# A nanobody at the surface of dihydroneopterin aldolase

The surface covered by this nanobody, on 7,8-dihydroneopterin aldolase from Pasteurellaceae, consists of β-strands lying beside a helix. The strands offer backbone hydrogen-bonding groups and a mixture of hydrophobic and basic side chains, while the helix presents mainly acids and amides. All structures and binding outcomes described here come from computer models, not from measurement.

Target sequence: MTDKVFIHELTAFASIGAYEWEHTIKQRLVFNIEMAWDFSRTVADDDVQYCLNYAEVSQKILDFVENTPFKLVETVAYRVAELLQHEFGVKSLRIELHKPKAVAQSSSVGVIVER

Starting nanobody: QLQLVESGGGLVQPGGSLRLSCEASGFTSSIYRIGWYRQAPGKQRELVAFIYSWGSRNYADSVKGRFTISRDNAKNTVYLQMNSLRPEDTAIYYCAAEVLYDDYVIVYWGKGTPVTVSS

Here is the predicted structure of the unmutated complex.
């Protein structure tokens, strides 16, 4: 299976860090997500019930990330991957999570999680 | 100049209801989301409910089905309807406006309104 649903540049503002003062500023995180999905059933009948609802996926990620404090961006990416696997049945995925402008000489730094 | 004014707190018996209000004024930047946090004595401040600028709502698990957040855009006011109140809901409730600036969000806090659920 090589077909994928993707979500590019999904932006969330998250509370990240171990220090109390970090809760007064939420940092911009940008997600690029690819999810393996079997299109064969969907296209056979042009039936929405078999599609991966990327709007629902996006909202679920946003709700989780913006309402949970984290210490590490690795944890954010790991937990989003678990969420997609368990709640949406995604079996194979790649998440690229960016922190824009976290290093002055770089446009972004980040982590990649694959399942 | 930026101001969040909470009202509606008080003393109520278990099983009772309260409606909190938060009036926002002086905000010239986009409010990304606005809602309520609470802090009980000796505990950390926790998210209760909020509404995003596009209308989406979210609730802490501990209040789902009992609390409802709503917004009156004409009055720049956010409401928290709290039903079936329990003693563990006792806390100072803070209105929070989360304002978007380029790459980050700054959280602005009201002074808080106390809610006590006790017989």
């Amino acid at each position: 299976m090589t077909d994928k649903v993707f979500i590019h540049e999904l932006t969330a503002f998250a509370s990240i860090g171990a220090y109390e003062w970090e809760h007064t500023i939420k940092q911009r995180l940008v997600f690029n997500i690819e999810m393996a999905w079997d299109f064969s059933r969907t296209v056979a009948d042009d039936d929405v019930q078999y599609c991966l609802n990327y709007a629902e996926v996006s909202q679920k990620i946003l709700d989780f990330v913006e309402n949970t404090p984290f210490k590490l961006v690795e944890t954010v990416a790991y937990r989003v991957a678990e969420l997609l696997q368990h709640e949406f049945g995604v079996k194979s995925l790649r998440i690229e999570l960016h922190k824009p402008k976290a290093v002055a000489q770089s446009s972004s730094v980040g982590v990649i999680v694959e399942r | 100049q930026l101001q969040l004014v909470e009202s509606g707190g008080g003393l109520v018996q278990p099983g009772g209801s309260l409606r909190l209000s938060c009036e926002a004024s002086g905000f010239t930047s986009s409010i990304y989301r606005i809602g309520w946090y609470r802090q009980a004595p000796g505990k950390q401040r926790e998210l209760v409910a909020f509404i995003y600028s596009w209308g989406s709502r979210n609730y802490a698990d501990s209040v789902k089905g009992r609390f409802t957040i709503s917004r009156d855009n004409a009055k720049n006011t956010v409401y928290l309807q709290m039903n079936s109140l329990r003693p563990e809901d006792t806390a100072i409730y803070y209105c929070a406006a989360e304002v978007l600036y380029d790459d980050y969000v700054i959280v602005y806090w009201g002074k808080g309104t106390p809610v006590t659920v006790s017989s």

Residues are numbered sequentially along each chain, not by an antibody convention. In the starting model, the nanobody's CDR3 loop runs along the target's strands, CDR2 faces the helix, and CDR1 spans the two. Each variant is made from the parent sequence, the best design up to that point, and is compared with it.

## 1. Positions 33 and 103

The first variant has glutamine in place of Arg33 and threonine in place of Asp103. Arg33 forms a salt bridge with target Glu66 and a hydrogen bond with target Asn67. Asp103 pairs its charge with target Arg28 and Lys101, and its backbone with that of Arg28.

The variant scores far below the parent sequence, and its bound position is uncertain. Lost charge pairing is a plausible cause, though neither replacement can be singled out.

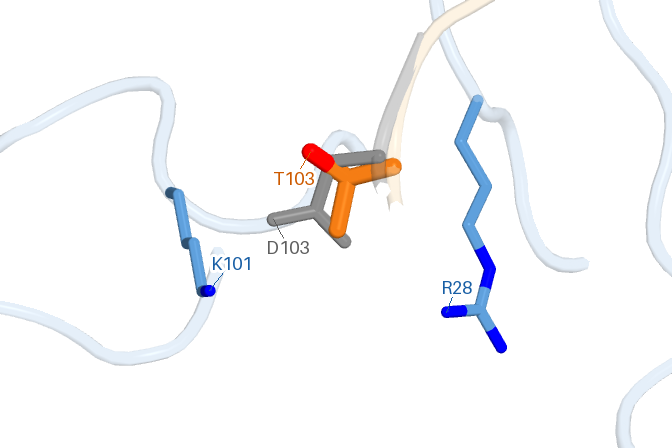
Threonine in place of Asp103, near target Arg28 and Lys101, with the old side chain gray, the new one orange and the target's residues blue. Throughout, dashed lines are the polar contacts of just the one model drawn; the text follows the consensus of the predictions, so the two can differ.

## 2. Positions 32 and 107

Isoleucine in place of Tyr32 accompanies glutamine in place of Val107. Tyr32 rests against target Phe13 and Glu66 and hydrogen-bonds to the latter, while Val107 pairs backbones with target Thr24.

Computed binding goes down steeply. No dependable model of the complex emerges, so contacts cannot apportion the loss.

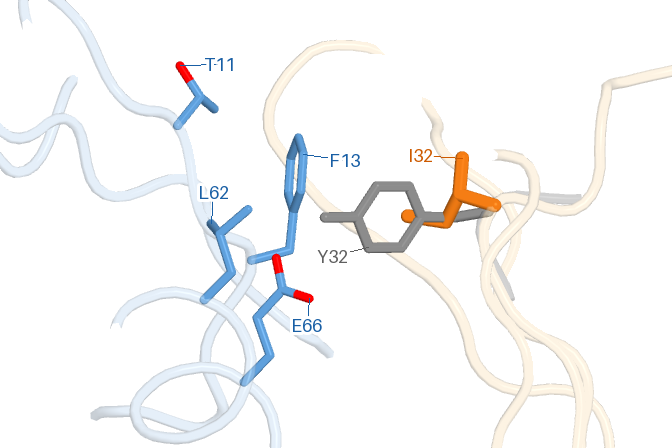
Isoleucine in place of Tyr32, near target Phe13 and Glu66.

## 3. Positions 52 and 103

This variant carries phenylalanine in place of Tyr52, which hydrogen-bonds to target Glu66, and glutamate in place of Asp103, the partner of target Arg28 and Lys101.

It is inferior by the score, and its placement on the target is unresolved. Charge is conserved, so the missing hydroxyl, the longer acid or both may be responsible.

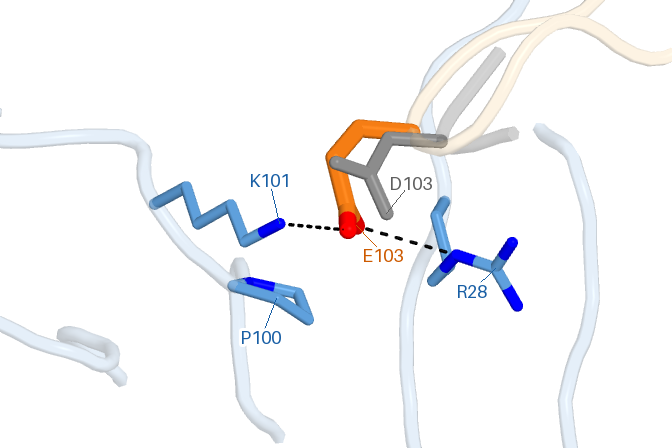
Glutamate in place of Asp103, near target Arg28, Pro100 and Lys101.

## 4. Positions 32 and 50

Glutamine in place of Tyr32 is combined with arginine in place of Phe50. The tyrosine touches target Phe13 and Glu66, whereas Phe50 has no consistent partner.

The pair is computed to be strongly unfavorable. Without a reliable bound structure, the cause remains open.

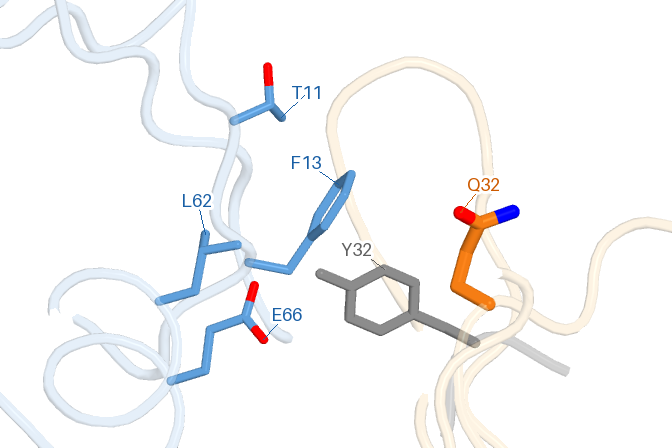
Glutamine in place of Tyr32, near target Phe13 and Glu66.

## 5. Positions 54, 103 and 107

Here the nanobody has tyrosine in place of Trp54, asparagine in place of Asp103 and glutamate in place of Val107. On the target, the original residues meet Leu62, the basic pair Arg28 and Lys101, and the Thr24 backbone, respectively.

The variant scores far below the parent sequence and cannot be placed with confidence. A smaller ring, a neutralized acid and a new charge could each contribute.

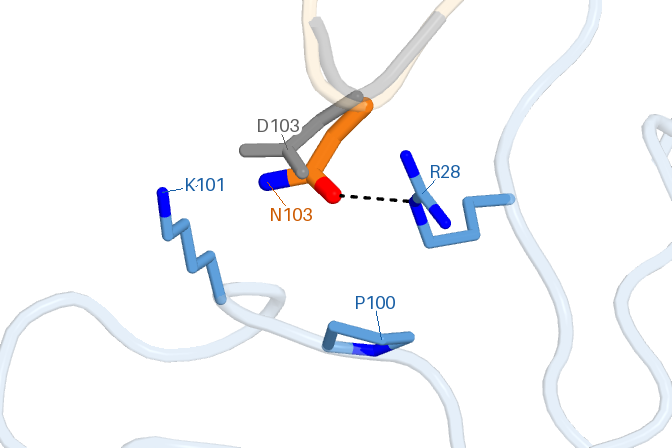
Asparagine in place of Asp103, near target Arg28, Pro100 and Lys101.

## 6. Position 32

The sole replacement is serine in place of Tyr32, whose ring lies against target Phe13 and Glu66.

Computed binding goes down sharply, and the modelled complex is unreliable. Serine retains a hydroxyl but is probably too short to reach the tyrosine's partners.

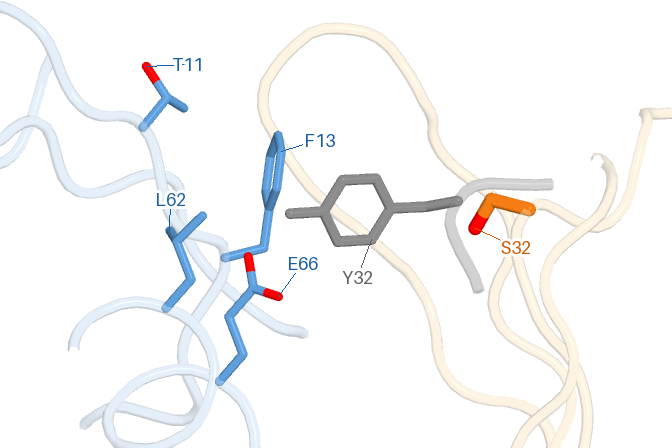
Serine in place of Tyr32, near target Phe13 and Glu66.

## 7. Positions 32, 98 and 106

This variant has arginine in place of Tyr32, tyrosine in place of Glu98 and arginine in place of Ile106. Tyr32 contacts target Phe13 and Glu66, Glu98 forms a salt bridge with target Lys26, and Ile106 only grazes target Thr24.

The combination is superior by the score and becomes the parent sequence. Arg32 still lies on target Phe13, now with a salt bridge to Glu66 and a hydrogen bond to the Thr11 backbone. Tyr98 rests against target Lys26 and Arg106 against target Ile25, while CDR2 gains contact with target Gln59. Arginine plausibly suits position 32 because its long side chain can cover a ring and also reach an acid, but this variant alone cannot divide the credit.

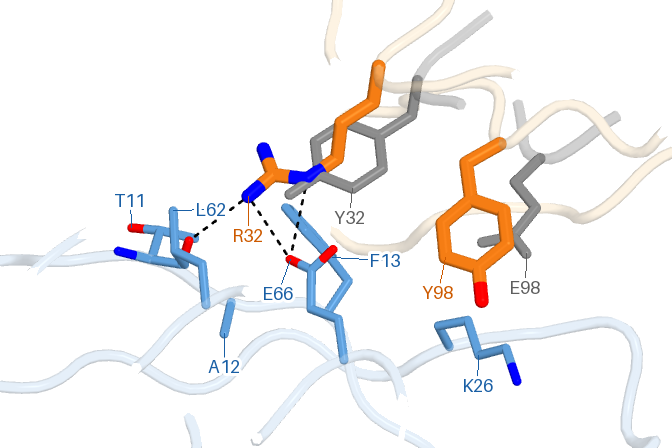
Arginine in place of Tyr32 and tyrosine in place of Glu98, near target Thr11, Phe13, Lys26 and Glu66.

## 8. Position 32

Tyrosine returns in place of Arg32, which engages target Thr11, Phe13 and Glu66.

The reversal is computed to be unfavorable. Tyrosine recovers its earlier contacts but lacks the salt bridge and the bond to Thr11, and CDR2 loses target Gln59. This supports a contribution from Arg32 itself.

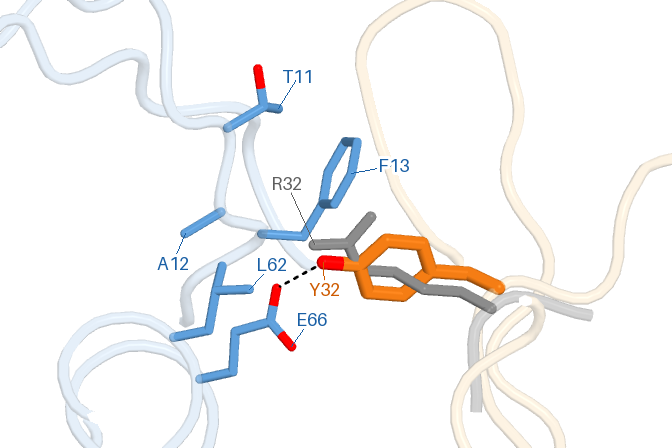
Tyrosine in place of Arg32, near target Thr11, Phe13 and Glu66.

## 9. Positions 32 and 103

Tyrosine in place of Arg32 is now joined by tyrosine in place of Asp103. In the parent sequence, these residues form salt bridges with target Glu66 and Lys101, respectively.

The variant is far inferior by the score. Both rings touch those partners, but neither pairs with their charge. Since the loss exceeds that of variant 8, the aspartate appears to matter in its own right.

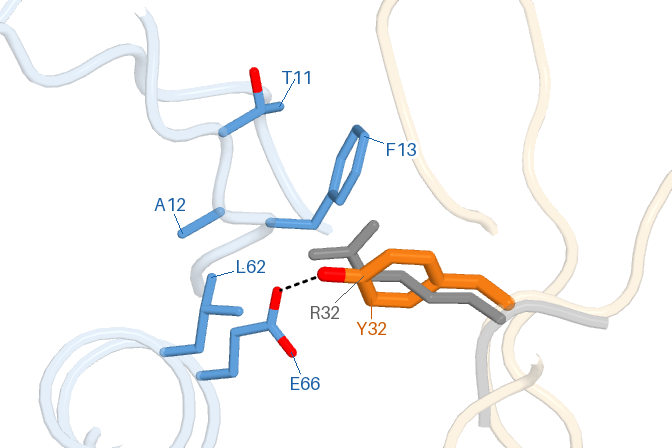
Tyrosine in place of Arg32, near target Thr11, Phe13 and Glu66.

## 10. Position 105

Alanine stands in place of Val105, which presses against target Phe13 and Lys26 and pairs backbones with the lysine.

Computed binding goes up, and the replacement is carried forward. Ala105 keeps the Phe13 contact and the backbone pairing but no longer packs against Lys26. Nearby, the nanobody's Asp103 regains its backbone hydrogen bond with target Arg28, suggesting that the smaller side chain lets CDR3 settle along the strand.

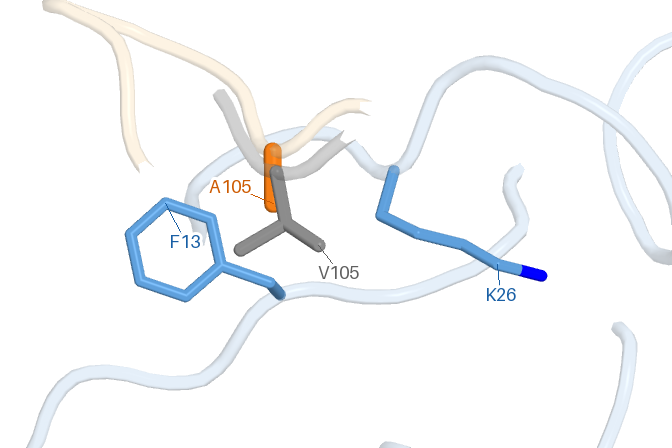
Alanine in place of Val105, near target Phe13 and Lys26.

## 11. Positions 104 and 105

Phenylalanine in place of Tyr104 comes with aspartate in place of Ala105. The original side chains touch target Ile25 and Phe13, respectively.

The variant scores far below the parent sequence, with no trustworthy bound arrangement. A carboxylate beside Phe13 would probably be costly to strip of water, although the effect of Phe104 is not separated.

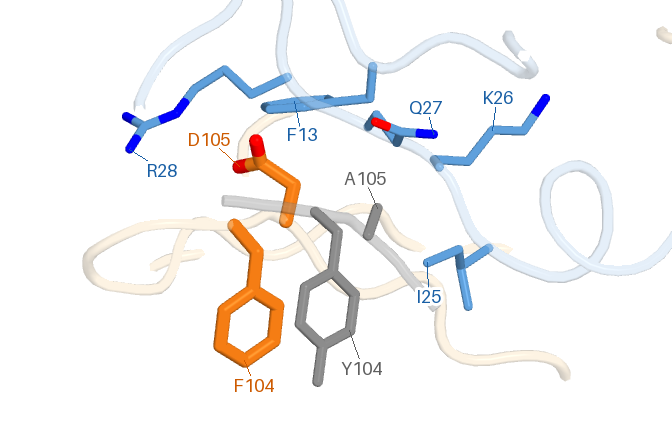
Phenylalanine in place of Tyr104 and aspartate in place of Ala105, near target Phe13, Ile25 and Lys26.

## 12. Position 105

This variant has glycine in place of Ala105, whose methyl group meets target Phe13.

The replacement is computed to be highly unfavorable. Backbone pairing with target Lys26 survives, but the Phe13 contact disappears, as does the backbone bond from Asp103 to target Arg28. Lost packing and greater loop flexibility are both likely costs.

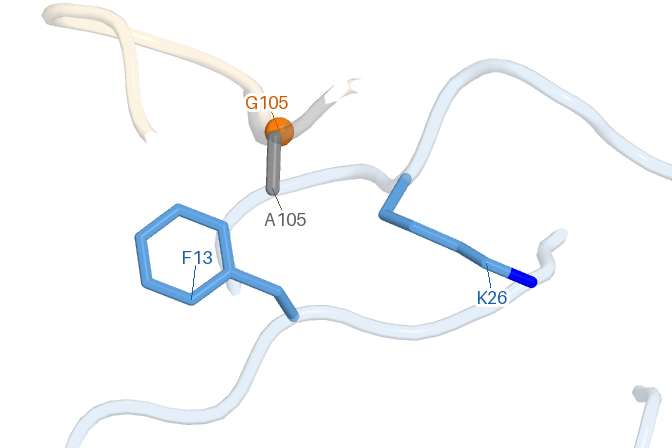
Glycine in place of Ala105, near target Phe13 and Lys26.

## 13. Positions 56 and 100

Isoleucine appears in place of both Ser56 and Leu100. The serine touches and hydrogen-bonds to target Gln59, and the leucine lies on target Phe13.

The variant scores above the parent sequence and succeeds it. Each isoleucine packs against its predecessor's partner, while the serine's hydrogen bond is lost, along with that from Tyr52 to target Glu66. A closer nonpolar fit is possible, but the contacts do not explain the gain.

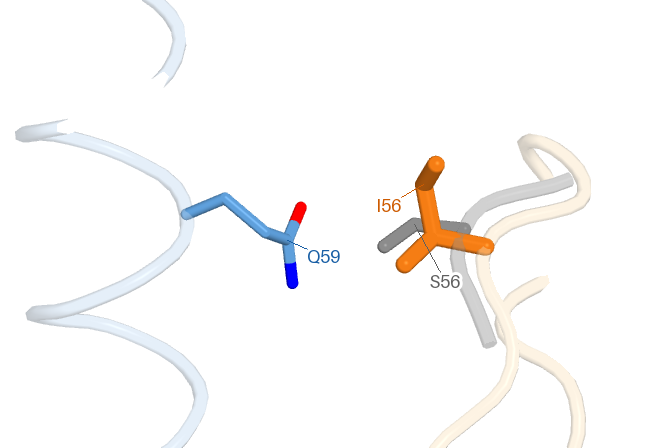
Isoleucine in place of Ser56, beside target Gln59.

## 14. Positions 103 and 105

Glutamine in place of Asp103 is paired with isoleucine in place of Ala105. Asp103 contacts target Lys101 and the Arg28 backbone, and Ala105 contacts target Phe13 and the Lys26 backbone.

Computed binding goes down by a wide margin. Gln103 adds contacts with Arg28, and Ile105 adds packing against Lys26. However, Arg106 loses target Ile25, Val107 its backbone bond to target Thr24, and Phe50 its contact with target Asn67. Extra bulk may lift the end of CDR3 off the strand, and the missing negative charge may also count.

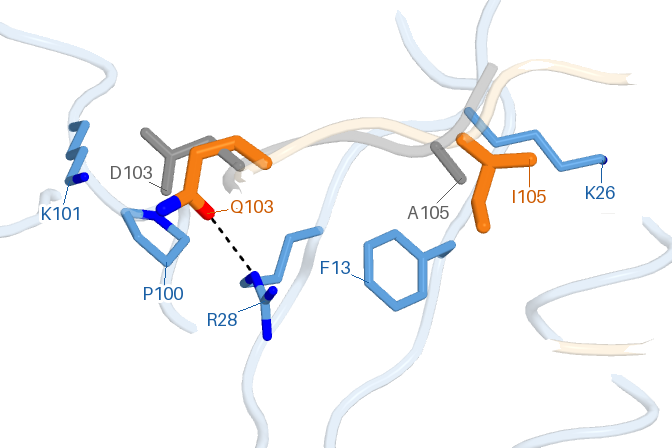
Glutamine in place of Asp103 and isoleucine in place of Ala105, near target Phe13, Lys26, Arg28 and Lys101.

## 15. Position 98

Glutamate returns in place of Tyr98, which leans on target Lys26.

The variant is inferior by the score. The salt bridge to Lys26 is restored, but Glu98 lies close to target Glu66, and the nanobody's Arg33 close to Lys26. Repulsion between these like charges may outweigh the recovered attraction.

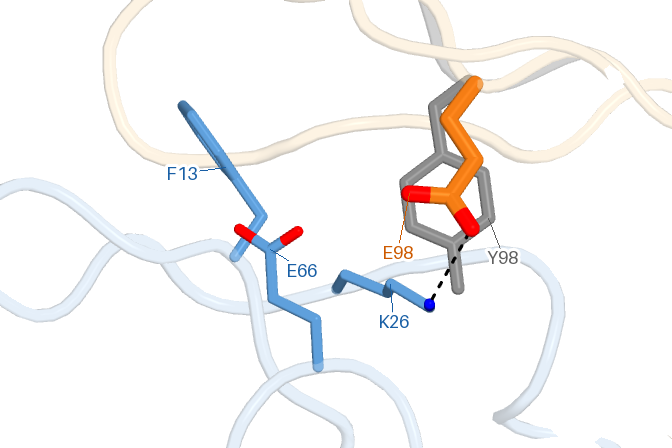
Glutamate in place of Tyr98, near target Phe13, Lys26 and Glu66.

## 16. Positions 32 and 105

Tyrosine in place of Arg32 accompanies valine in place of Ala105. Both outgoing residues touch target Phe13; the arginine also bonds to target Thr11 and Glu66, and the alanine to the Lys26 backbone.

Together the replacements are computed to be strongly unfavorable. Tyr32 lacks the salt bridge and the Thr11 bond, and Val105 again presses on Lys26. The result agrees with variants 8 and 10, so both probably contribute.

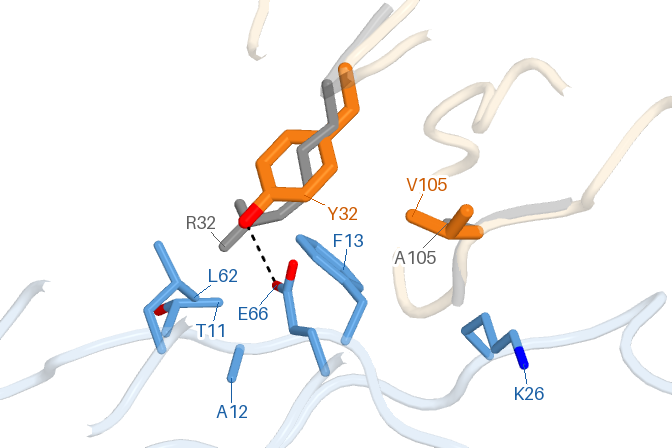
Tyrosine in place of Arg32 and valine in place of Ala105, near target Thr11, Phe13, Lys26 and Glu66.

## 17. Position 105

Serine stands in place of Ala105, the neighbor of target Phe13 and backbone partner of target Lys26.

The variant scores far below the parent sequence, and its binding geometry is undetermined. Serine is only slightly larger than alanine, so polarity beside the aromatic ring is the likelier cause.

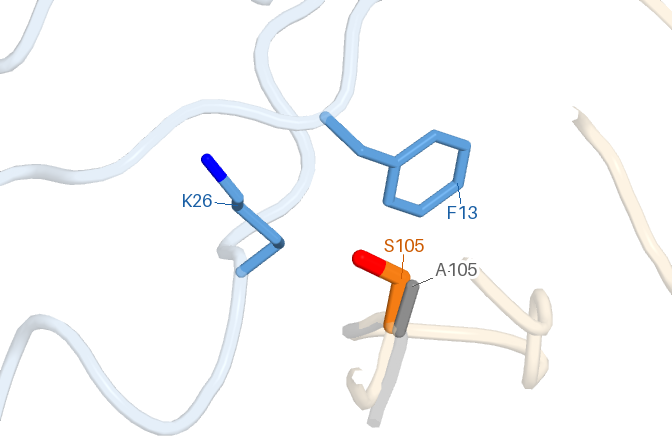
Serine in place of Ala105, near target Phe13 and Lys26.

## 18. Positions 54, 102 and 106

This variant has histidine in place of Trp54, phenylalanine in place of Asp102 and alanine in place of Arg106. Trp54 hydrogen-bonds to target Gln59 and covers target Leu62. Asp102 has a backbone hydrogen bond to target Arg28 and a salt bridge with target Lys101, and Arg106 lies along target Ile25.

Computed binding goes down greatly. His54 finds no lasting partner, Phe102 merely rests against Lys101, and Ala106 scarcely reaches the target. Any of these losses could contribute.

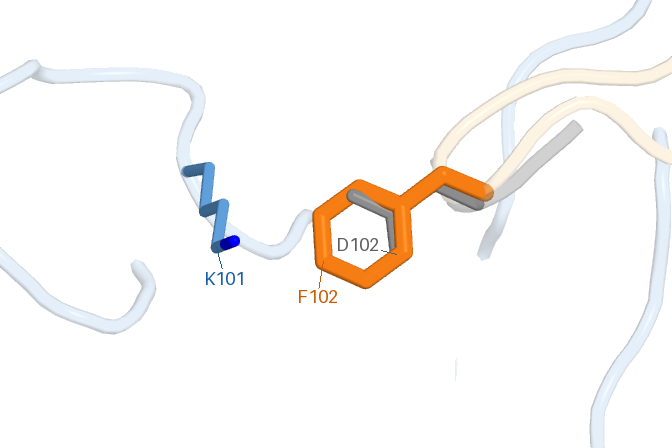
Phenylalanine in place of Asp102, beside target Lys101.

## The resulting design

Variant 13 is the best overall, scoring far above the starting nanobody with a confidently predicted interface. It carries the replacements that give Arg32, Ile56, Tyr98, Ile100, Ala105 and Arg106.

Final nanobody: QLQLVESGGGLVQPGGSLRLSCEASGFTSSIRRIGWYRQAPGKQRELVAFIYSWGIRNYADSVKGRFTISRDNAKNTVYLQMNSLRPEDTAIYYCAAYVIYDDYARVYWGKGTPVTVSS

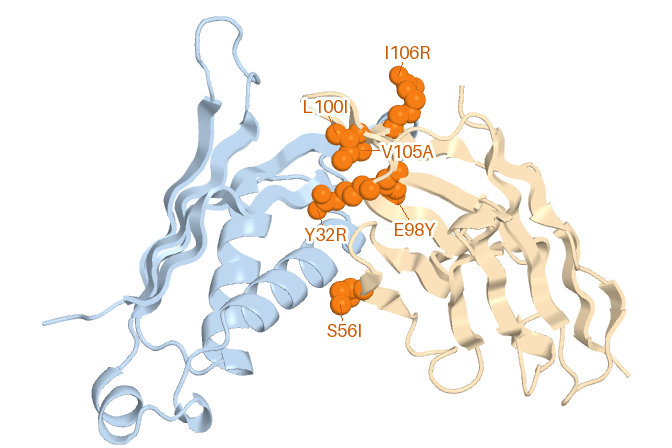
The whole final complex, with the target pale blue, the nanobody pale orange and side chains that differ from the start as orange spheres.

## What the predictions favor

The predictions favor a CDR3 whose backbone at positions 103, 105 and 107 pairs with target Arg28, Lys26 and Thr24. Position 105, against target Phe13, calls for a small nonpolar side chain: alanine scores above valine and far above glycine or serine. Aspartate appears to suit the basic patch of target Arg28 and Lys101, with firmer evidence at position 103 than at 102.

Between strands and helix, the models prefer arginine at 32, spanning target Thr11, Phe13 and Glu66, and neutral tyrosine over glutamate at 98. The best design also holds the helix through Arg33, the aromatic residues at 50, 52 and 54, and Ile56. It covers target Phe13 with Ile100, and target Ile25 with Tyr104 and Arg106, although none of these supporting residues is tested alone.

The choices predicted to be worth avoiding are a short side chain at 32, an acid at 98 near target Glu66, loss of the aspartate at 103, and bulk, polarity or glycine at 105.